Client: The target is pyridoxamine 5'-phosphate oxidase from Geodermatophilaceae.

Target sequence: MTPAEGERRVDVLDEAECRALLAASSLARVAFTEGAMPAIQPASFGMSGNDLVISSGLDSGMVAGSRGAVLAFEVDDYDVGARTGWSVTVIGPSRLISDPSRVTALDALGIAPWVPATTRCYIALHMTVVRGRRISSLEAIDSGRPPPYTDPAQDPRMPH

Starting minibinder: SESKQKKIMKAIKKAIKKLKKAKEENPGEDDKAVEDQIYADLAKDLRKIGASQSQIKLIIGIVSLL

A model of the two together, with the target as the first chain:
């Protein structure tokens, strides 16, 4: 039995919780195609209504791969030691925003790329398919059945 | 292009709905064969819509992990 079996719980998050997690996040991974190859790139983002507004540069492979494309987008926050956390994936249609006045207006969202681009633009990704899940450890809070024989190490400070 | 993106999203949503239904109705190993047929149908739909082969592979990969 692997460490994840029998000790783990995976819950599907509803859309409202997914949106709340996205709203509290600032960095994502965007999946796209570049030529004939899949690619993944981290990107800073914010939210505007039902759109994810992704910071980019006009000469980036992400912009080239996003023209007329459906994109995938992922945010997560995992504790690697505990092997718990959550992820949210979005799949949706995208559009390029490169008009200077629209770019300036979207700058008000405060989306600060970690590496500045020479010619800034945004990719708007409409949140059409939103799916999230949470991995929790049942053993840390589980007060279920004890084994048939219980060692004296049972901690009374963790009542069932 | 916007019409193509909308058709792609419809195909994806249809496949996701079928995957959810298959899990609810057939828990167990038989679900893999049903799921593989759903992925094959999605790939076929995406080809008819004109999605590139690389985009089809990406979409199927991501959907299979949802």
């Amino acid at each position: 039995m692997t460490p994840a079996e029998g000790e783990r719980r995976v819950d599907v998050l509803d859309e409202a919780e997914c949106r709340a997690l996205l709203a509290a996040s600032s960095l994502a991974r965007v999946a796209f195609t570049e030529g004939a190859m899949p690619a993944i790139q981290p990107a800073s983002f914010g939210m505007s209504g039902n759109d994810l507004v992704i910071s980019s540069g006009l000469d980036s492979g992400m912009v080239a791969g996003s023209r007329g494309a459906v994109l995938a987008f992922e945010v997560d926050d995992y504790d690697v030691g505990a092997r718990t956390g959550w992820s949210v994936t979005v799949i949706g249609p995208s559009r390029l925003i490169s008009d200077p006045s629209r770019v300036t207006a979207l700058d008000a969202l405060g989306i600060a790329p970690w590496v500045p681009a020479t010619t800034r633009c945004y990719i708007a990704l409409h949140m059409t398919v939103v799916r999230g899940r949470r991995i929790s450890s049942l053993e840390a809070i589980d007060s279920g059945r004890p084994p048939p024989y219980t060692d004296p190490a049972q901690d009374p400070r963790m009542p069932h | 292009s916007e019409s193509k993106q909308k058709k792609i999203m419809k195909a994806i949503k249809k496949a996701i709905k079928k995957l959810k239904k298959a899990k609810e109705e057939n828990p167990g190993e038989d679900d893999k064969a049903v799921e593989d047929q759903i992925y094959a149908d999605l790939a076929k739909d995406l080809r008819k819509i004109g999605a590139s082969q690389s985009q089809i592979k990406l979409i199927i990969g991501i959907v299979s992990l949802l």

Consultant: Every structure and outcome here is a computed prediction, not a measurement.

Client: The first round makes p.Gln5Leu, p.Ala22Val and p.Leu58Phe in the binder. Gln5 lies against target Gly68, Ala69, Val70 and Pro93 and hydrogen-bonds to Ser94's backbone. Binder Ala22 has no lasting contact, while Leu58 covers target Ala31, Phe32 and Thr33. What affinity change is expected?

Consultant: None to speak of, so the start remains the running best. Leu5 loses target Val70 and Ser94, and Phe58 loses Thr33. The contacts don't explain the tie.

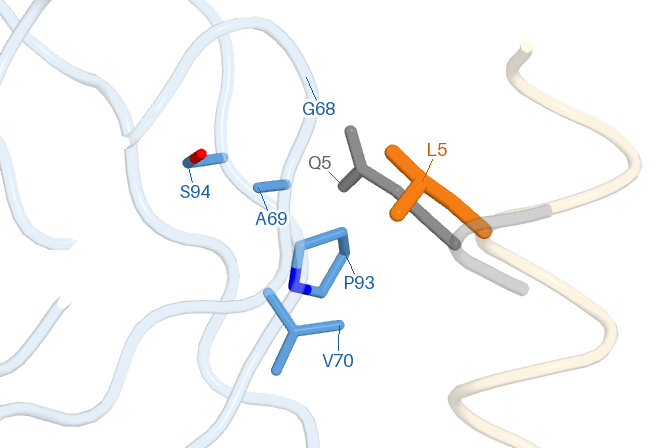
Binder p.Gln5Leu near target Val70, Pro93 and Ser94, with the old side chain gray, the new orange and target residues blue. Throughout, dashed lines are the polar contacts of just the one model drawn; the text follows the consensus of the predictions, so the two can differ.

Client: Next come p.Ser1Asn, p.Gln5Tyr, p.Ile62Leu and p.Val63Leu. Ser1 grazes target Gly68, Gln5 bonds to target Ser94, and Ile62 meets target Ala72 and Ile91, the latter brushed by binder Val63. Help, hindrance or neither?

Consultant: A large predicted hindrance, with no reliable placement on the target. Tyrosine may be too bulky, but any of the four could be responsible.

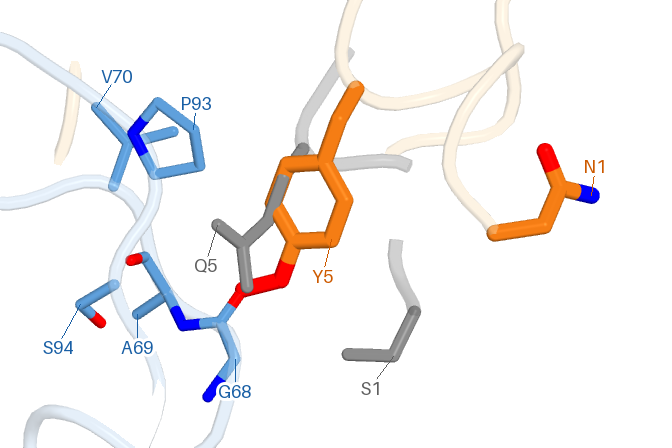
Binder p.Gln5Tyr and p.Ser1Asn near target Gly68 and Pro93.

Client: Are p.Gln5Arg, p.Ile12Met and p.Leu66Asp affinity-enhancing or reducing? Gln5 adjoins target Pro93, Ile12 skims target Val70, Ile91 and Val129, and Leu66 rests on target Thr89 and Arg131.

Consultant: They are expected to be strongly reducing. No convincing complex emerges, perhaps because charged groups are costly to bury.

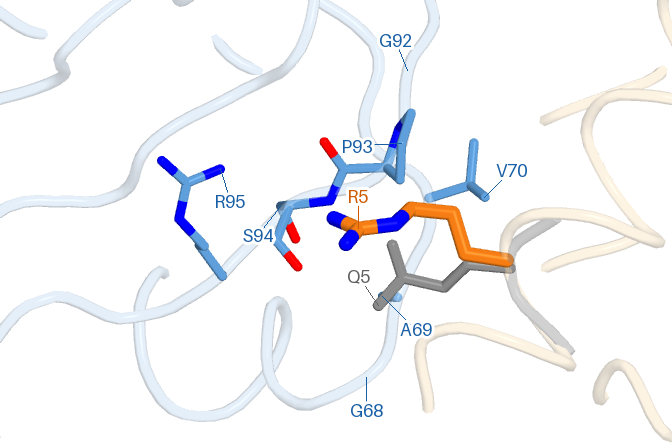
Binder p.Gln5Arg, overlaid on the earlier pose, near target Pro93 and Arg95.

Client: Do p.Ser52Pro, p.Ser54Ala, p.Gln55Ser and p.Ile62Val make the binder less effective? Ser52 has no steady partner, Ser54 touches target Thr33 and Ala36, Gln55 hydrogen-bonds to target Val70's backbone, and Ile62 meets target Ala72 and Ile91.

Consultant: No, about equally effective in prediction, so none is kept. Ala54 and Val62 preserve their contacts, while Ser55 bonds to target Thr33 instead, possibly compensating.

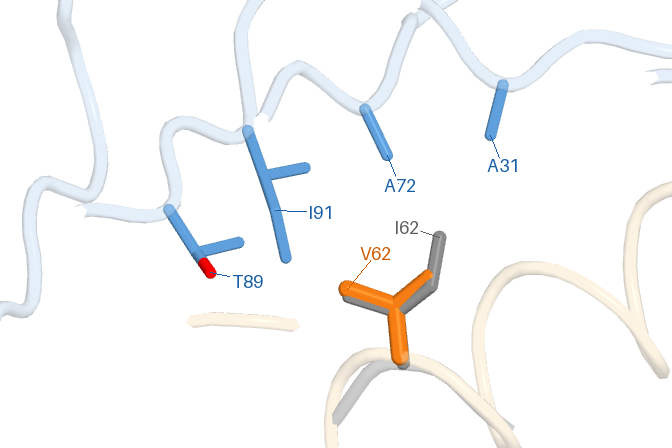
Binder p.Ile62Val near target Ala72 and Ile91.

Client: Do p.Ile8Leu, p.Lys13Asn and p.Gln55Leu cost us anything? Ile8 and Gln55 engage target Val70, and Lys13 brushes target Thr128 and Val129.

Consultant: Yes, much predicted binding is lost, and the placement becomes uncertain. Leucine's side chain cannot replace Gln55's hydrogen bond, a plausible but unisolated cause.

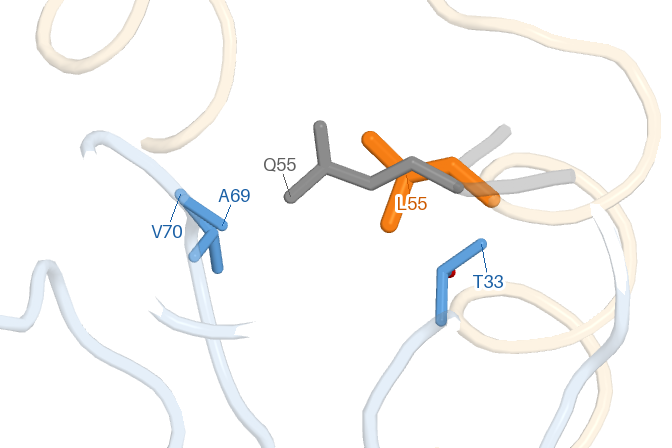
Binder p.Gln55Leu near target Thr33, Ala69 and Val70.

Client: With p.Gln5Leu, p.Ser54Ala and p.Leu58Phe, would binding suffer? Gln5 bonds to target Ser94, Ser54 touches target Thr33 and Ala36, and Leu58 covers target Ala31 through Thr33.

Consultant: No, predicted binding improves, making this the running best. Leu5 sits on target Gly68, Ala69 and Pro93, Ala54 keeps target Ala36, and Phe58 adds target Leu71. The ring may fill this nonpolar patch better. Yet the first round shares two of these mutations and only ties, so adding helix-favoring Ala54, or omitting Val22, seems to matter.

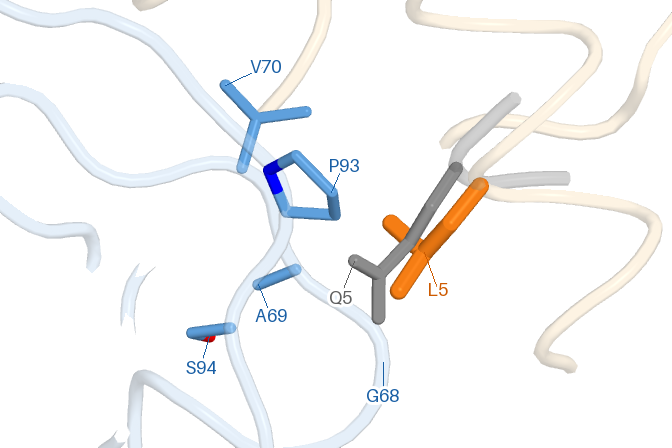
Binder p.Gln5Leu near target Gly68, Ala69 and Pro93.

Client: What change is expected from p.Ala51Val, p.Ala54Ser and p.Gln55Ile? Ala51 has no regular contact, Ala54 touches target Ala36, and Gln55 now bonds to target Thr33 and Val70.

Consultant: A large decrease in predicted affinity, without a dependable pose. Again a nonpolar side chain replaces Gln55, suggesting its hydrogen bonds matter.

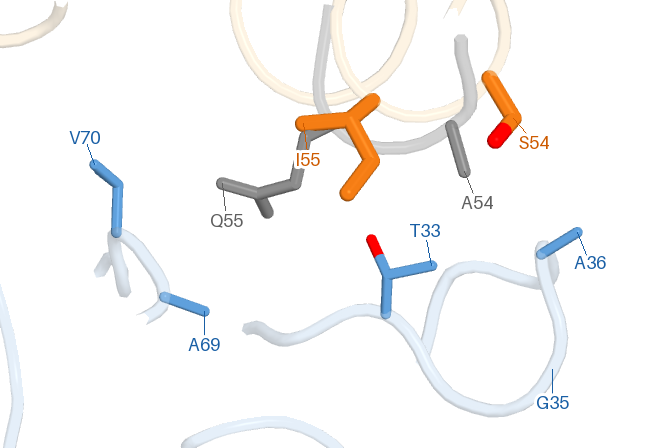
Binder p.Gln55Ile and p.Ala54Ser near target Thr33, Ala36 and Val70.

Client: Your verdict on p.Ile16Leu with p.Ile62Val? Ile16 touches target Val129, and Ile62 target Ala72 and Ile91.

Consultant: A predicted help, and both are carried forward. Each keeps its partners, while binder Gln55 settles against target Val70 and binder Ile12 loses that contact. The reshaped side chains may seat the helices better against the target's strands.

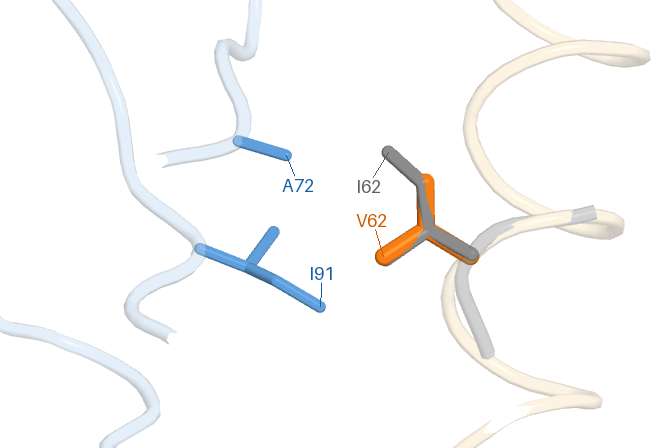
Binder p.Ile62Val beside target Ala72 and Ile91.

Client: This round has p.Asp31Asn, p.Ile56Val and p.Leu65Ser, all at positions without persistent target contact. Enhancing or reducing?

Consultant: Expected to be enhancing, and all three join the running best. The new residues also lack steady partners, so contacts don't explain the gain.

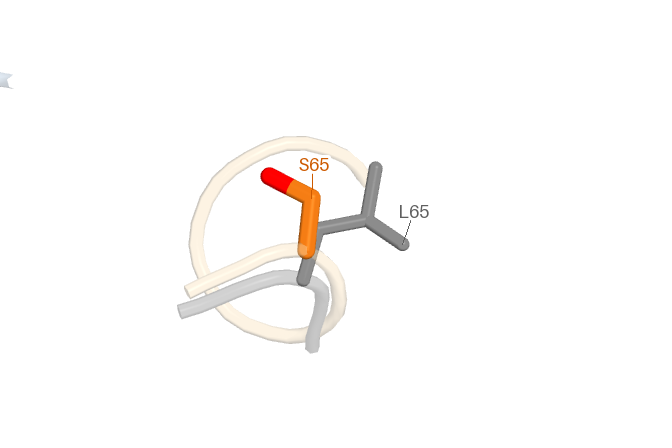
Binder p.Leu65Ser, with no target residue close enough to draw.

Client: Do p.Met9Val, p.Lys13Leu and p.Leu66Pro render it less effective? Met9 spans target Val70, Ile91, Gly92, Pro93 and Thr128. Binder Lys13 grazes target Thr128 and Val129, and Leu66 covers target Thr89, Ile91 and Arg131.

Consultant: Yes, far less effective in prediction, with no trustworthy arrangement. Valine lacks methionine's reach and proline constrains the backbone, so two anchors may weaken together.

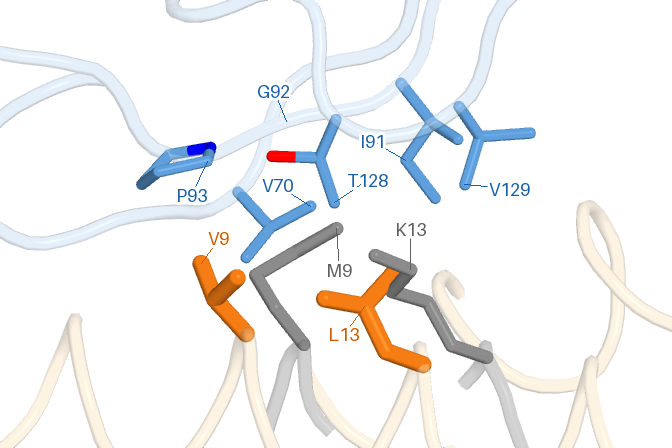
Binder p.Met9Val and p.Lys13Leu near target Pro93, Thr128 and Val129.

Client: Is there a cost to p.Ser3Glu, p.Ala22Val and p.Glu29Lys? None of the old residues consistently meets the target.

Consultant: No cost; predicted binding holds, probably because the replacements also stay off the interface. The running best is unchanged.

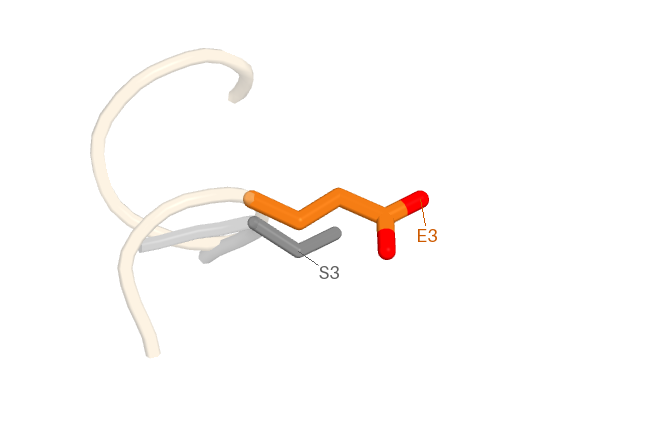
Binder p.Ser3Glu, with no target residue close enough to draw.

Client: Would binding suffer with p.Ile8Val, p.Phe58Tyr, p.Val62Gln and p.Leu66Phe? Ile8 skims target Val70, Phe58 covers target Ala31, Phe32, Leu71 and Ala72, and binder Val62 and Leu66 share target Ile91.

Consultant: Yes, predicted binding suffers badly. The binder is modelled elsewhere, with Tyr58 hydrogen-bonding to target Asp107 and Gln62 touching target Thr104. Added polar groups may suit the original nonpolar patch poorly.

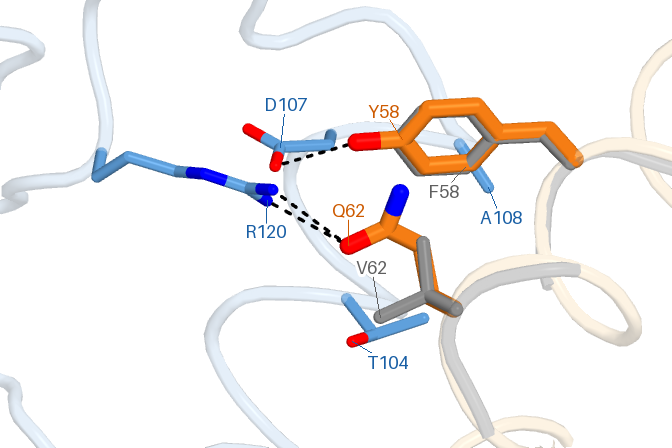
Binder p.Phe58Tyr and p.Val62Gln near target Thr104, Asp107 and Ala108, with the old binder overlaid on the new pose.

Client: What should we expect from p.Leu5Ile, p.Leu16Ile and p.Phe58Ala? Leu5 touches target Gly68, Ala69 and Pro93, Leu16 target Val129, and Phe58 the patch around target Phe32.

Consultant: A steep drop in predicted affinity, and no settled pose. Alanine probably leaves the ring's space empty, though both isoleucines may contribute.

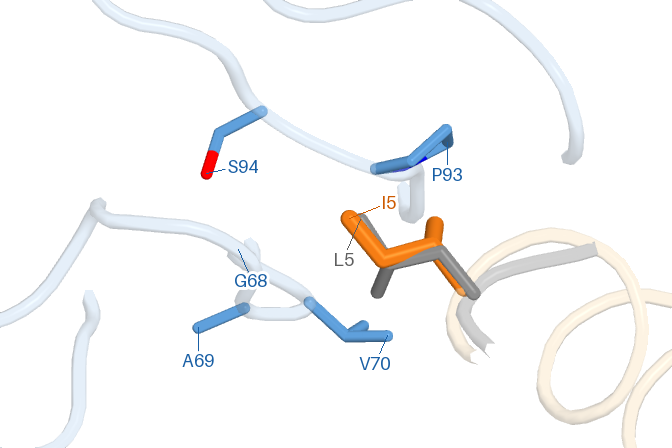
Binder p.Leu5Ile, overlaid on the earlier pose, near target Gly68 and Pro93.

Client: Are p.Leu5Trp, p.Met9Lys, p.Phe58Thr and p.Leu66Glu a help, a hindrance or neither? Leu5 and Met9 share target Pro93, Phe58 covers target Phe32, and Leu66 meets target Ile91.

Consultant: A severe predicted hindrance; the binder finds no clear position. Three nonpolar contact residues turn polar or charged, likely undoing their packing.

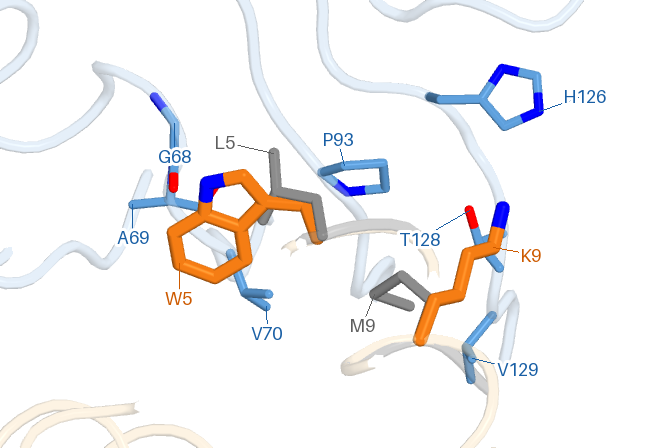
Binder p.Leu5Trp and p.Met9Lys, overlaid on the earlier pose, near target Pro93 and Thr128.

Client: Are p.Ser3Glu, p.Glu29Lys, p.Val34Ile and p.Ser52Pro enhancing or reducing? None of these positions has a stable target contact.

Consultant: Expected to be enhancing, so all are kept. They remain off the interface, although binder Lys13 now rests on target Thr128. Proline might stiffen its loop, or isoleucine firm up the second helix, but neither is isolated.

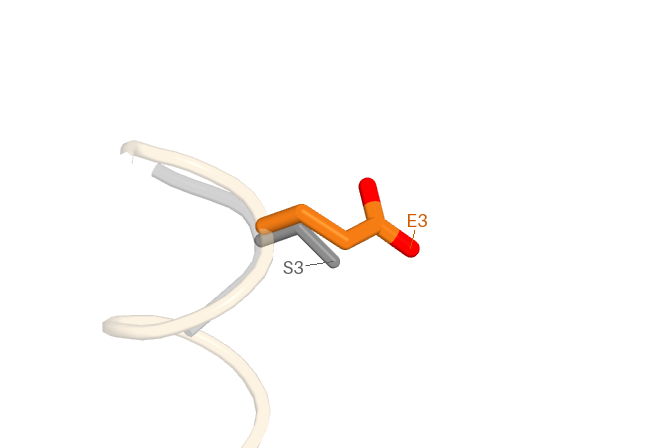
Binder p.Ser3Glu, with no target residue within drawing distance.

Client: Do p.Leu5Val, p.Phe58Leu and p.Leu66Phe make it less effective? Leu5 touches target Gly68, Ala69 and Pro93; Phe58 target Ala31 through Thr33, Leu71 and Ala72; and Leu66 target Thr89, Ile91 and Arg131.

Consultant: Yes, predicted binding is far weaker. Val5 keeps only target Pro93, Leu58 loses target Leu71 and Ala72, and binder Gln55 loses its bond to target Thr33. Phe66 adds target Val129, apparently too little to offset the smaller side chains.

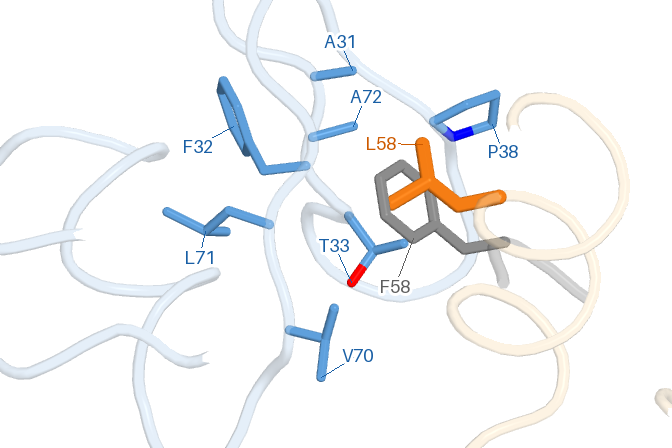
Binder p.Phe58Leu near target Phe32, Leu71 and Ala72.

Client: Which design is best overall?

Consultant: The one from round fifteen, which also carries the mutations of rounds six, eight and nine. It is predicted to bind far better than the start, with a confidently modelled interface.

Final sequence: SEEKLKKIMKAIKKALKKLKKAKEENPGKDNKAIEDQIYADLAKDLRKIGAPQAQVKFIIGVVSSL

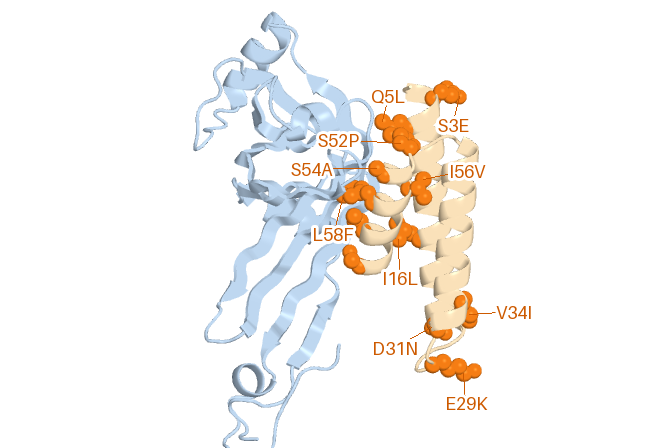
The final complex, with the target pale blue, the binder pale orange and side chains differing from the start as orange spheres.

Client: What does this target want from a binder?

Consultant: The predictions favor nonpolar side chains laid across its strands. On the binder's first helix, that means leucine at 5 and long, flexible methionine at 9 around target Pro93, plus leucine at 16 on target Val129. On the third helix and tail, they favor small Ala54 by target Ala36, aromatic Phe58 reaching target Phe32 and Leu71, and compact Val62 with Leu66 over target Ile91. Amid these, binder position 55 appears to need hydrogen bonding, which glutamine offers to target Thr33 and Val70.

They disfavor charges at binder positions 5, 9 and 66, a nonpolar residue at 55, and small or polar residues at 58. Since the mutations always come in groups, each preference is an inference.